# Designing a minibinder against a Streptomyces anti-sigma factor antagonist

This site on a Streptomyces anti-sigma factor antagonist mixes exposed hydrophobic side chains with acidic loop residues and a cluster of arginines. A binder has to cover the greasy surfaces while giving charges of both signs either a partner or access to water.

The target sequence is: MPLDRGAQDAVREPASGDPGRSDDVVARARTHRVGGYTVVELHGEIDIAGVGSVGPALDAATAGDRPAVIVDLRPTAFFDCSGLGLLCRAHRRVRERGGRMRLVCDDALILRTLRAGRMLDVLEPVATMGEALGEEG

The starting design, a helical minibinder of 75 residues, is: NEEEEEADEFIIFLLWKELDKLQRKVLEIGGEEAIKIFRRVMRKIKSFFEENDDDLKAVIKALKKAIKAVKKQLQ

Predicted starting complex, target first:
């Protein structure tokens, strides 16, 4: 008697090998447009291992003439001097091209990192997206 | 003492700049083990910052220790 069942290929994704539970730490960028700005959200751990994953998005957002960019650090899980280097590069690229750059950040430790790098006055972070968009005009 | 705090903050800034230079070297020539050590060191610094928010001299000591550890890995 032939054995016939719609045998699900259960070996496709065995539960013992699922690394998806750590995607809060995986560095990635998410880009979208709001109010004439290109918004780049930095997710996960923006450190020496993560900068390669998000740097291209920042380079793309700051390319062209008069780029208008908001970098959103609210979904950032960790941020250190490597991340600061990314922001410095993005800011320099925007300034060289006559654009404008805003930073959204309300995390005290990230803000302390910006202060240690003497970038608070340069980046002038704001706590909310509404502030970054300049809702009062 | 405002002058002493200002000097300590400047030292902290210079030490951050040194870590930034070391980060570039770790990426260029350090390999996977140096990257793992750099990540561990940076997390210790962040934990130390959280525990020692207003002790700038303790922060300076932690940063110098971190720089020494990373430089040793790159030898």
């Amino acid at each position: 008697m032939p054995l016939d069942r719609g045998a699900q290929d259960a070996v496709r994704e065995p539960a013992s090998g699922d690394p998806g539970r750590s995607d809060d730490v995986v560095a990635r960028a998410r880009t979208h447009r709001v109010g004439g700005y290109t918004v780049v959200e930095l997710h996960g751990e923006i450190d020496i291992a993560g900068v390669g994953s998000v740097g291209p998005a920042l380079d793309a957002a700051t390319a062209g003439d008069r780029p208008a960019v908001i970098v959103d650090l609210r979904p950032t899980a960790f941020f250190d001097c490597s991340g600061l280097g990314l922001l410095c590069r993005a800011h320099r690229r925007v300034r060289e091209r006559g654009g404008r750059m805003r930073l959204v950040c309300d995390d005290a430790l990230i803000l302390r990192t910006l202060r240690a790098g003497r970038m608070l006055d340069v980046l002038e972070p704001v706590a909310t997206m509404g502030e970054a968009l300049g809702e009062e005009g | 003492n405002e002058e002493e705090e200002e000097a300590d903050e400047f030292i902290i800034f210079l030490l951050w700049k040194e870590l930034d230079k070391l980060q570039r070297k770790v990426l260029e020539i350090g390999g996977e083990e140096a990257i793992k050590i750099f990540r561990r060191v940076m997390r210790k610094i962040k934990s130390f910052f959280e525990e020692n928010d207003d002790d700038l001299k303790a922060v300076i000591k932690a940063l110098k220790k971190a720089i020494k550890a990373v430089k040793k890995q790159l030898q």

All structures and outcomes here are computed rather than measured, with the effect of each swap inferred from how a model rates the predicted interface. Each trial starts from the best design so far, called the reference, and is compared with it.

Trial 1. W16F and F49L shrink two binder aromatics: W16 in helix 1 rests on target C81 and A116, and F49 in helix 2 lies against target R112. The modelled interface improves, and both swaps carry forward. F16 retains A116, while L49 preserves the packing and backbone hydrogen bond to R112. Smaller side chains may fit more easily, but neither swap can be credited alone.

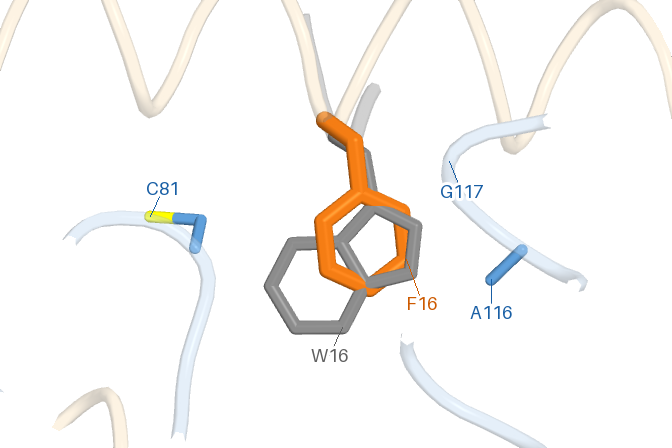
W16F beside target C81, A116 and G117, with the old side chain gray, the new one orange and target residues blue. Dashes in these pictures mark polar contacts in a single prediction; some don't hold up in repeat predictions, and the text doesn't count them.

Trial 2. R43K changes a helix 2 arginine that forms salt bridges with target E45 and D47 and leans on F78. Computed binding goes down sharply. K43 keeps E45 and F78 but loses D47, suggesting that in this background lysine's single amine cannot replace arginine's broad charged group.

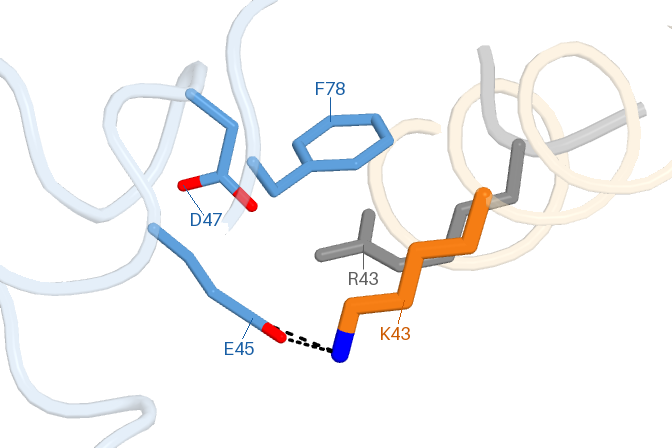
R43K beside target E45, D47 and F78.

Trial 3. F16W restores tryptophan where F16 meets target A116, and R43N replaces the arginine contacting target E45, D47 and F78. The pair comes out far behind in the prediction. The model cannot place the binder reliably, so lost charge pairing is only a possible explanation.

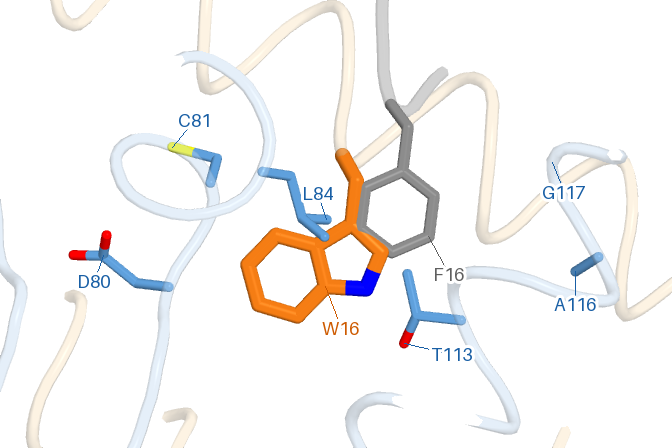
F16W with target residues including C81, T113 and A116.

Trial 4. L19W enlarges a helix 1 residue that grazes target C81, while I35Q makes a helix 2 contact with target I48 polar. The modelled interface deteriorates badly, leaving no dependable binding geometry. Crowding or lost hydrophobic cover could be responsible.

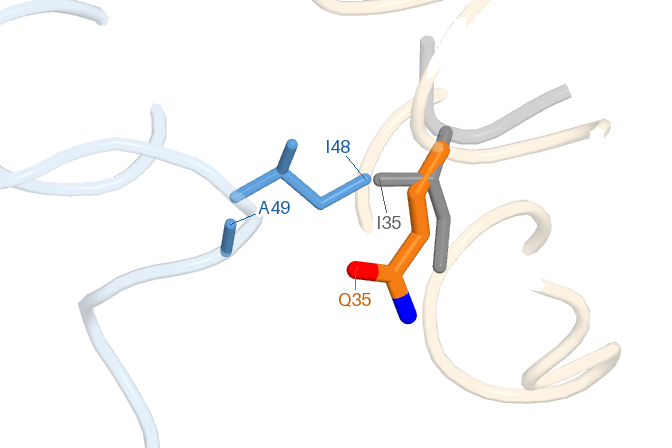
I35Q overlaid on the reference pose, beside target I48 and A49.

Trial 5. N52W replaces a helix 2 asparagine that makes a backbone hydrogen bond to target R112. Computed binding goes up, and this design becomes the reference. W52 lies against target R112, R115 and A116. Its broad indole ring probably suits this patch because it can cover alanine and interact favorably with arginine's flat, positive end.

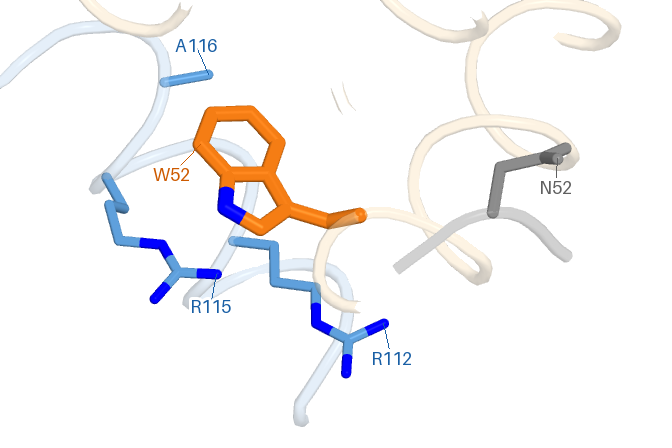
N52W beside target R112, R115 and A116, with the old binder overlaid on the new pose.

Trial 6. D53I removes the helix 2 carboxylate that pairs with target R112. The variant falls far behind in the prediction, and its placement is uncertain. A plausible cause is that isoleucine offers the arginine no countercharge.

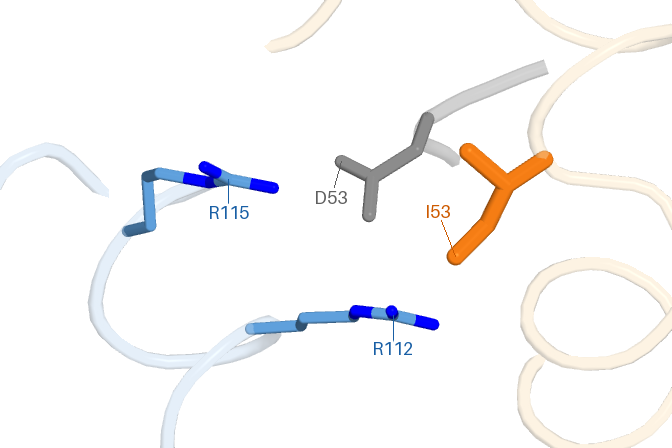
D53I overlaid on the reference pose, beside target R112 and R115.

Trial 7. L49Q puts a polar side chain where binder L49 makes a backbone hydrogen bond to target R112. The modelled interface deteriorates. Q49 only brushes R112, and binder F10 loses target R118. Leucine may help position the helix, which would explain how a side-chain swap disturbs a backbone bond.

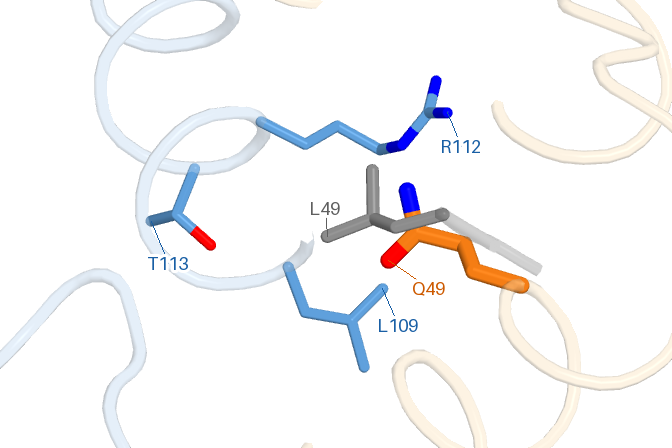
L49Q beside target L109, R112 and T113.

Trial 8. R39Y replaces a helix 2 arginine that pairs with target E45 and D47 and lies across I48 and A49. Computed binding drops steeply, and no trustworthy pose emerges. Tyrosine offers packing surface, but presumably cannot stand in for a positive charge beside two acids.

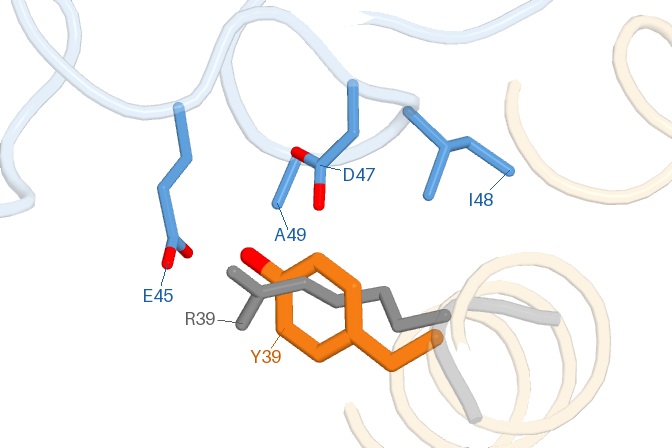
R39Y overlaid on the reference pose, beside target E45, D47, I48 and A49.

Trial 9. E50D shortens a helix 2 residue touching target L109 and R112, and W52N removes the ring on target R112, R115 and A116. The prediction puts this pair far behind. D50 still reaches L109, but N52 makes no lasting contact. Losing the ring probably contributes, given trial 5, although E50D may also matter.

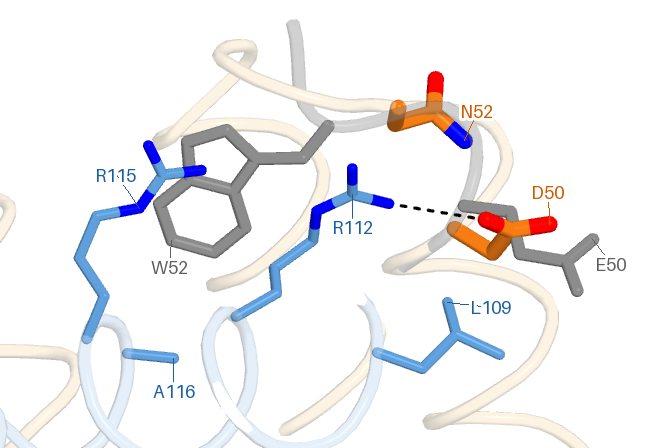
E50D and W52N beside target L109, R112, R115 and A116.

Trial 10. D20H alters a helix 1 residue that only skims target C81. Computed binding is essentially unchanged, so the reference stays. H20 settles against target G85, a contact that apparently adds little.

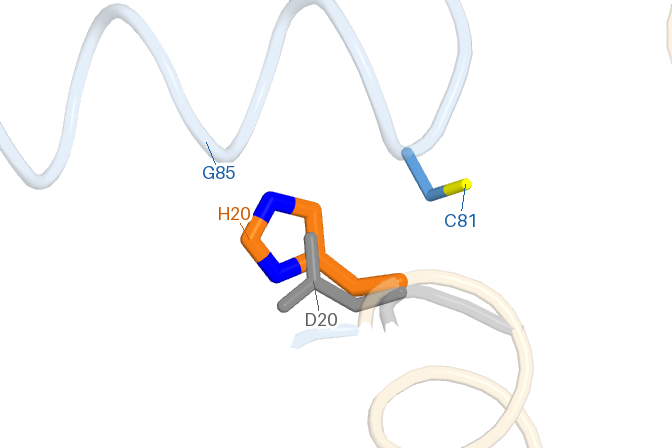
D20H beside target C81 and G85.

Trial 11. F10I removes a helix 1 ring resting on target R118. The variant comes out about level in the prediction and is not kept. I10 scarcely reaches R118, which suggests that this packing is dispensable.

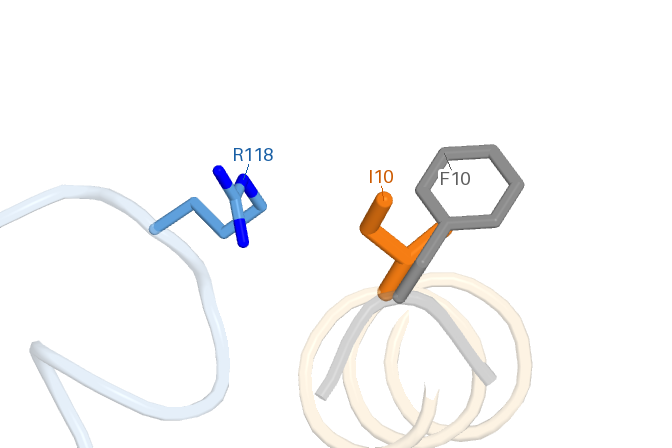
F10I beside target R118.

Trial 12. R43K again replaces the partner of target E45, D47 and F78, now together with K46M, at a helix 2 lysine touching target F78 and L109. The modelled interface holds steady, and neither swap is kept. K43 again loses D47, while M46 contacts target F78 and D80. The contrast with trial 2 shows that context matters: M46, or the W52 acquired since, may cushion the loss.

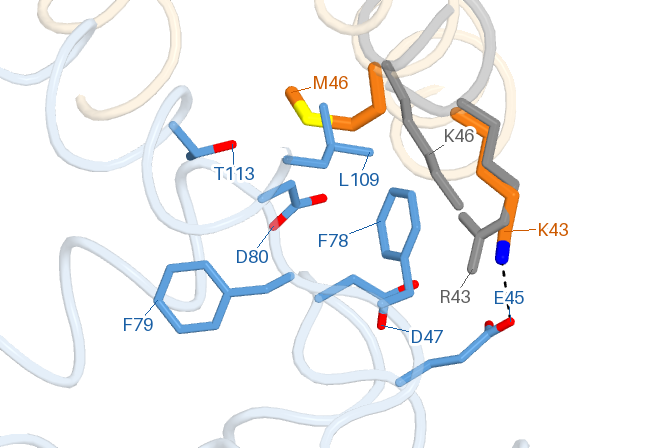
K46M and R43K with target residues including E45, D47, F78, D80 and L109.

Trial 13. F48A trims a binder phenylalanine in helix 2 that has no persistent target contact. The design comes out ahead in the prediction and becomes the reference. A48 has no persistent contact either, so the contacts do not explain the gain.

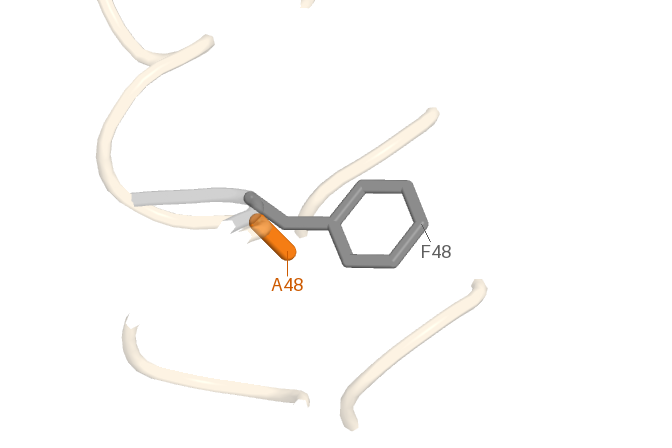
F48A on the binder, with no target residue close enough to draw.

Trial 14. R43M removes the charge facing target E45 and D47, and E50Y introduces a ring where E50 touches target L109. Computed binding goes down. M43 retains only target F78, while Y50 keeps L109 and makes a backbone hydrogen bond to target R112. The missing salt bridges are a likely cost, though the swaps are not tested separately.

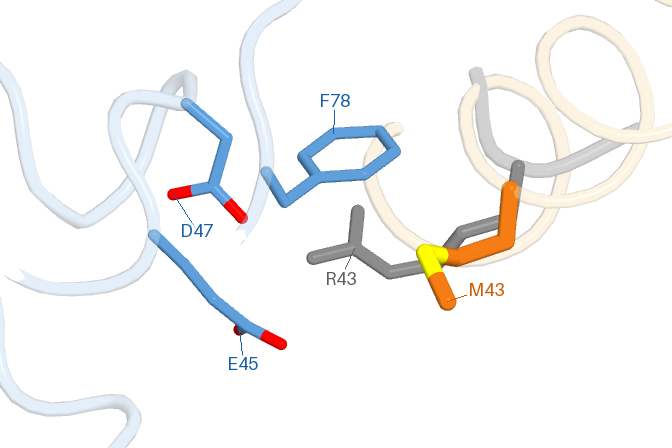
R43M beside target E45, D47 and F78.

Trial 15. Q23S shortens a helix 1 glutamine that contacts target I48 and hydrogen bonds to target S82. The prediction shows little difference, and Q23 stays. S23 hardly reaches either residue. The hydrogen bond may be worth little because water can supply a similar one.

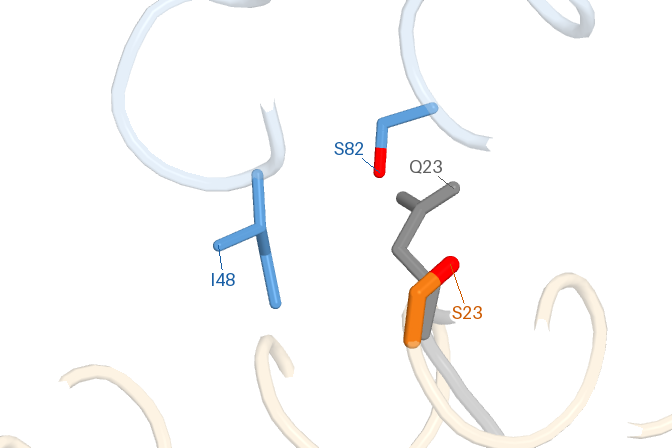
Q23S beside target I48 and S82.

Trial 16. D20H is tried on the reference that now carries A48, with binder D20 still grazing target C81. Computed binding stays about the same, and the swap is left out. H20 again meets target G85, with no evident benefit.

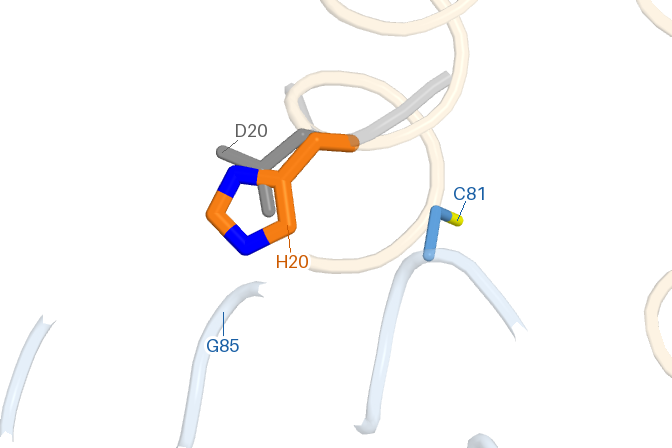
D20H near target C81 and G85.

Trial 17. K46M alone replaces the lysine lying on target F78 and L109. The modelled interface is about as good as before, and K46 remains. M46 keeps F78 and trades L109 for target D80, while binder F16, R39 and E50 each shed some packing. A long, flexible chain seems to serve here with or without charge.

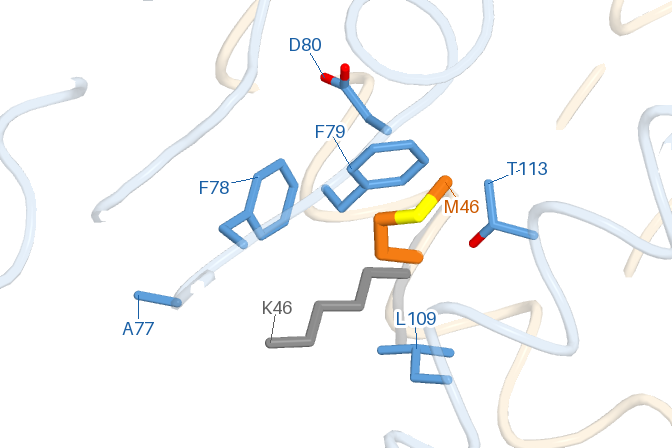
K46M with target residues including F78, D80 and L109.

Trial 18. R39E reverses the charge facing target E45 and D47, and W52Y reduces the ring on target R112, R115 and A116. The pair lands far behind in the prediction, without a reliable pose. Repulsion between acids is a reasonable suspect, but the share due to Y52 is unknown.

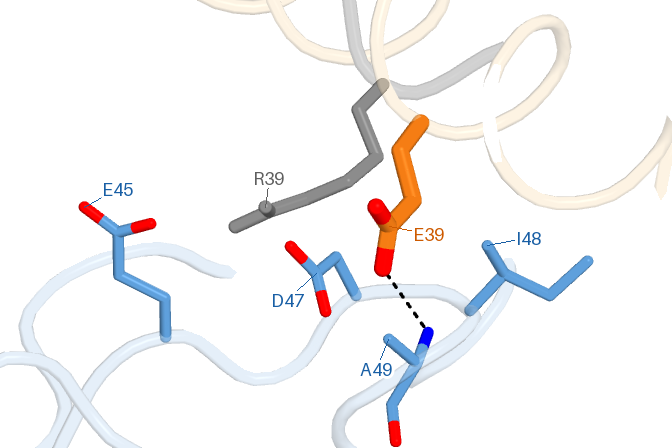
R39E beside target E45, D47, I48 and A49.

Trial 19. M42Q puts an amide at a helix 2 position touching target D80 and C81. Computed binding barely moves, and M42 is retained. Q42 keeps D80 and hydrogen bonds to the backbone of C81, perhaps offsetting the lost packing.

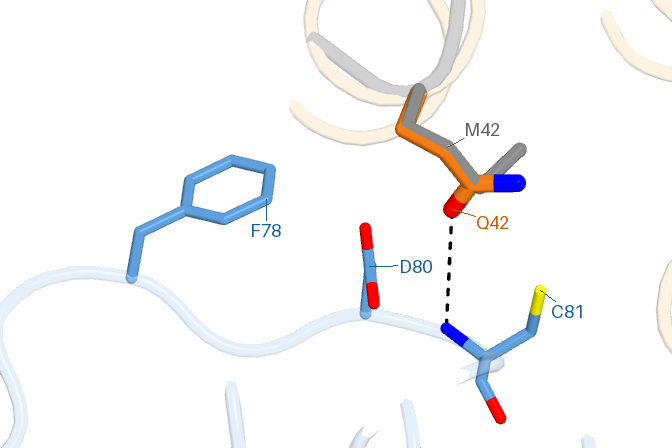
M42Q beside target F78, D80 and C81.

The best design overall is the reference from trial 13, which carries W16F, F48A, F49L and N52W. It comes out far ahead of the start in the prediction, with a confidently modelled interface.

Its sequence is: NEEEEEADEFIIFLLFKELDKLQRKVLEIGGEEAIKIFRRVMRKIKSALEEWDDDLKAVIKALKKAIKAVKKQLQ

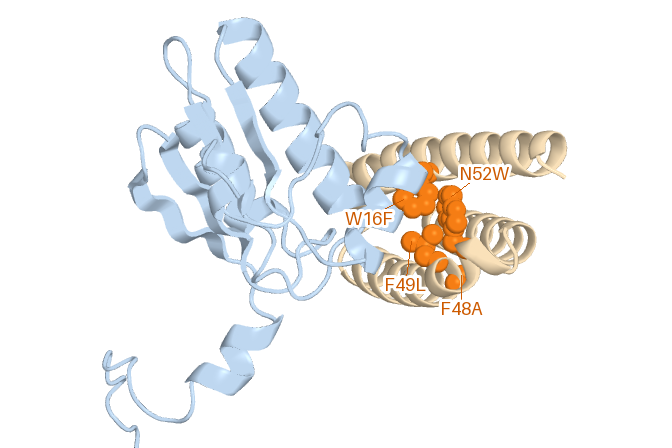
The final complex, with the target pale blue, the binder pale orange and side chains that differ from the start as orange spheres.

The predictions favor a binder whose helix 2 answers both charged patches. Facing target E45 and D47, they favor arginine at binder positions 39 and 43, with lysine at 43 tolerated in only one of two settings. Around target R112, they favor leucine at 49, a broad tryptophan ring at 52 and a negative charge at 53. Alanine is preferred to phenylalanine at binder position 48, for reasons the contacts leave open.

Hydrophobic side chains supply much of the remaining modelled interface: binder V26, L27, I35 and F38 surround target I48, while binder I12, F13 and F16 cover the target stretch from A116 to R118. Binder positions 10, 20, 23, 42 and 46 accept the swaps tried with little predicted effect. The predictions argue against removing the charged partners or putting glutamine at 49, and against combining extra bulk at 19 with a polar residue at 35.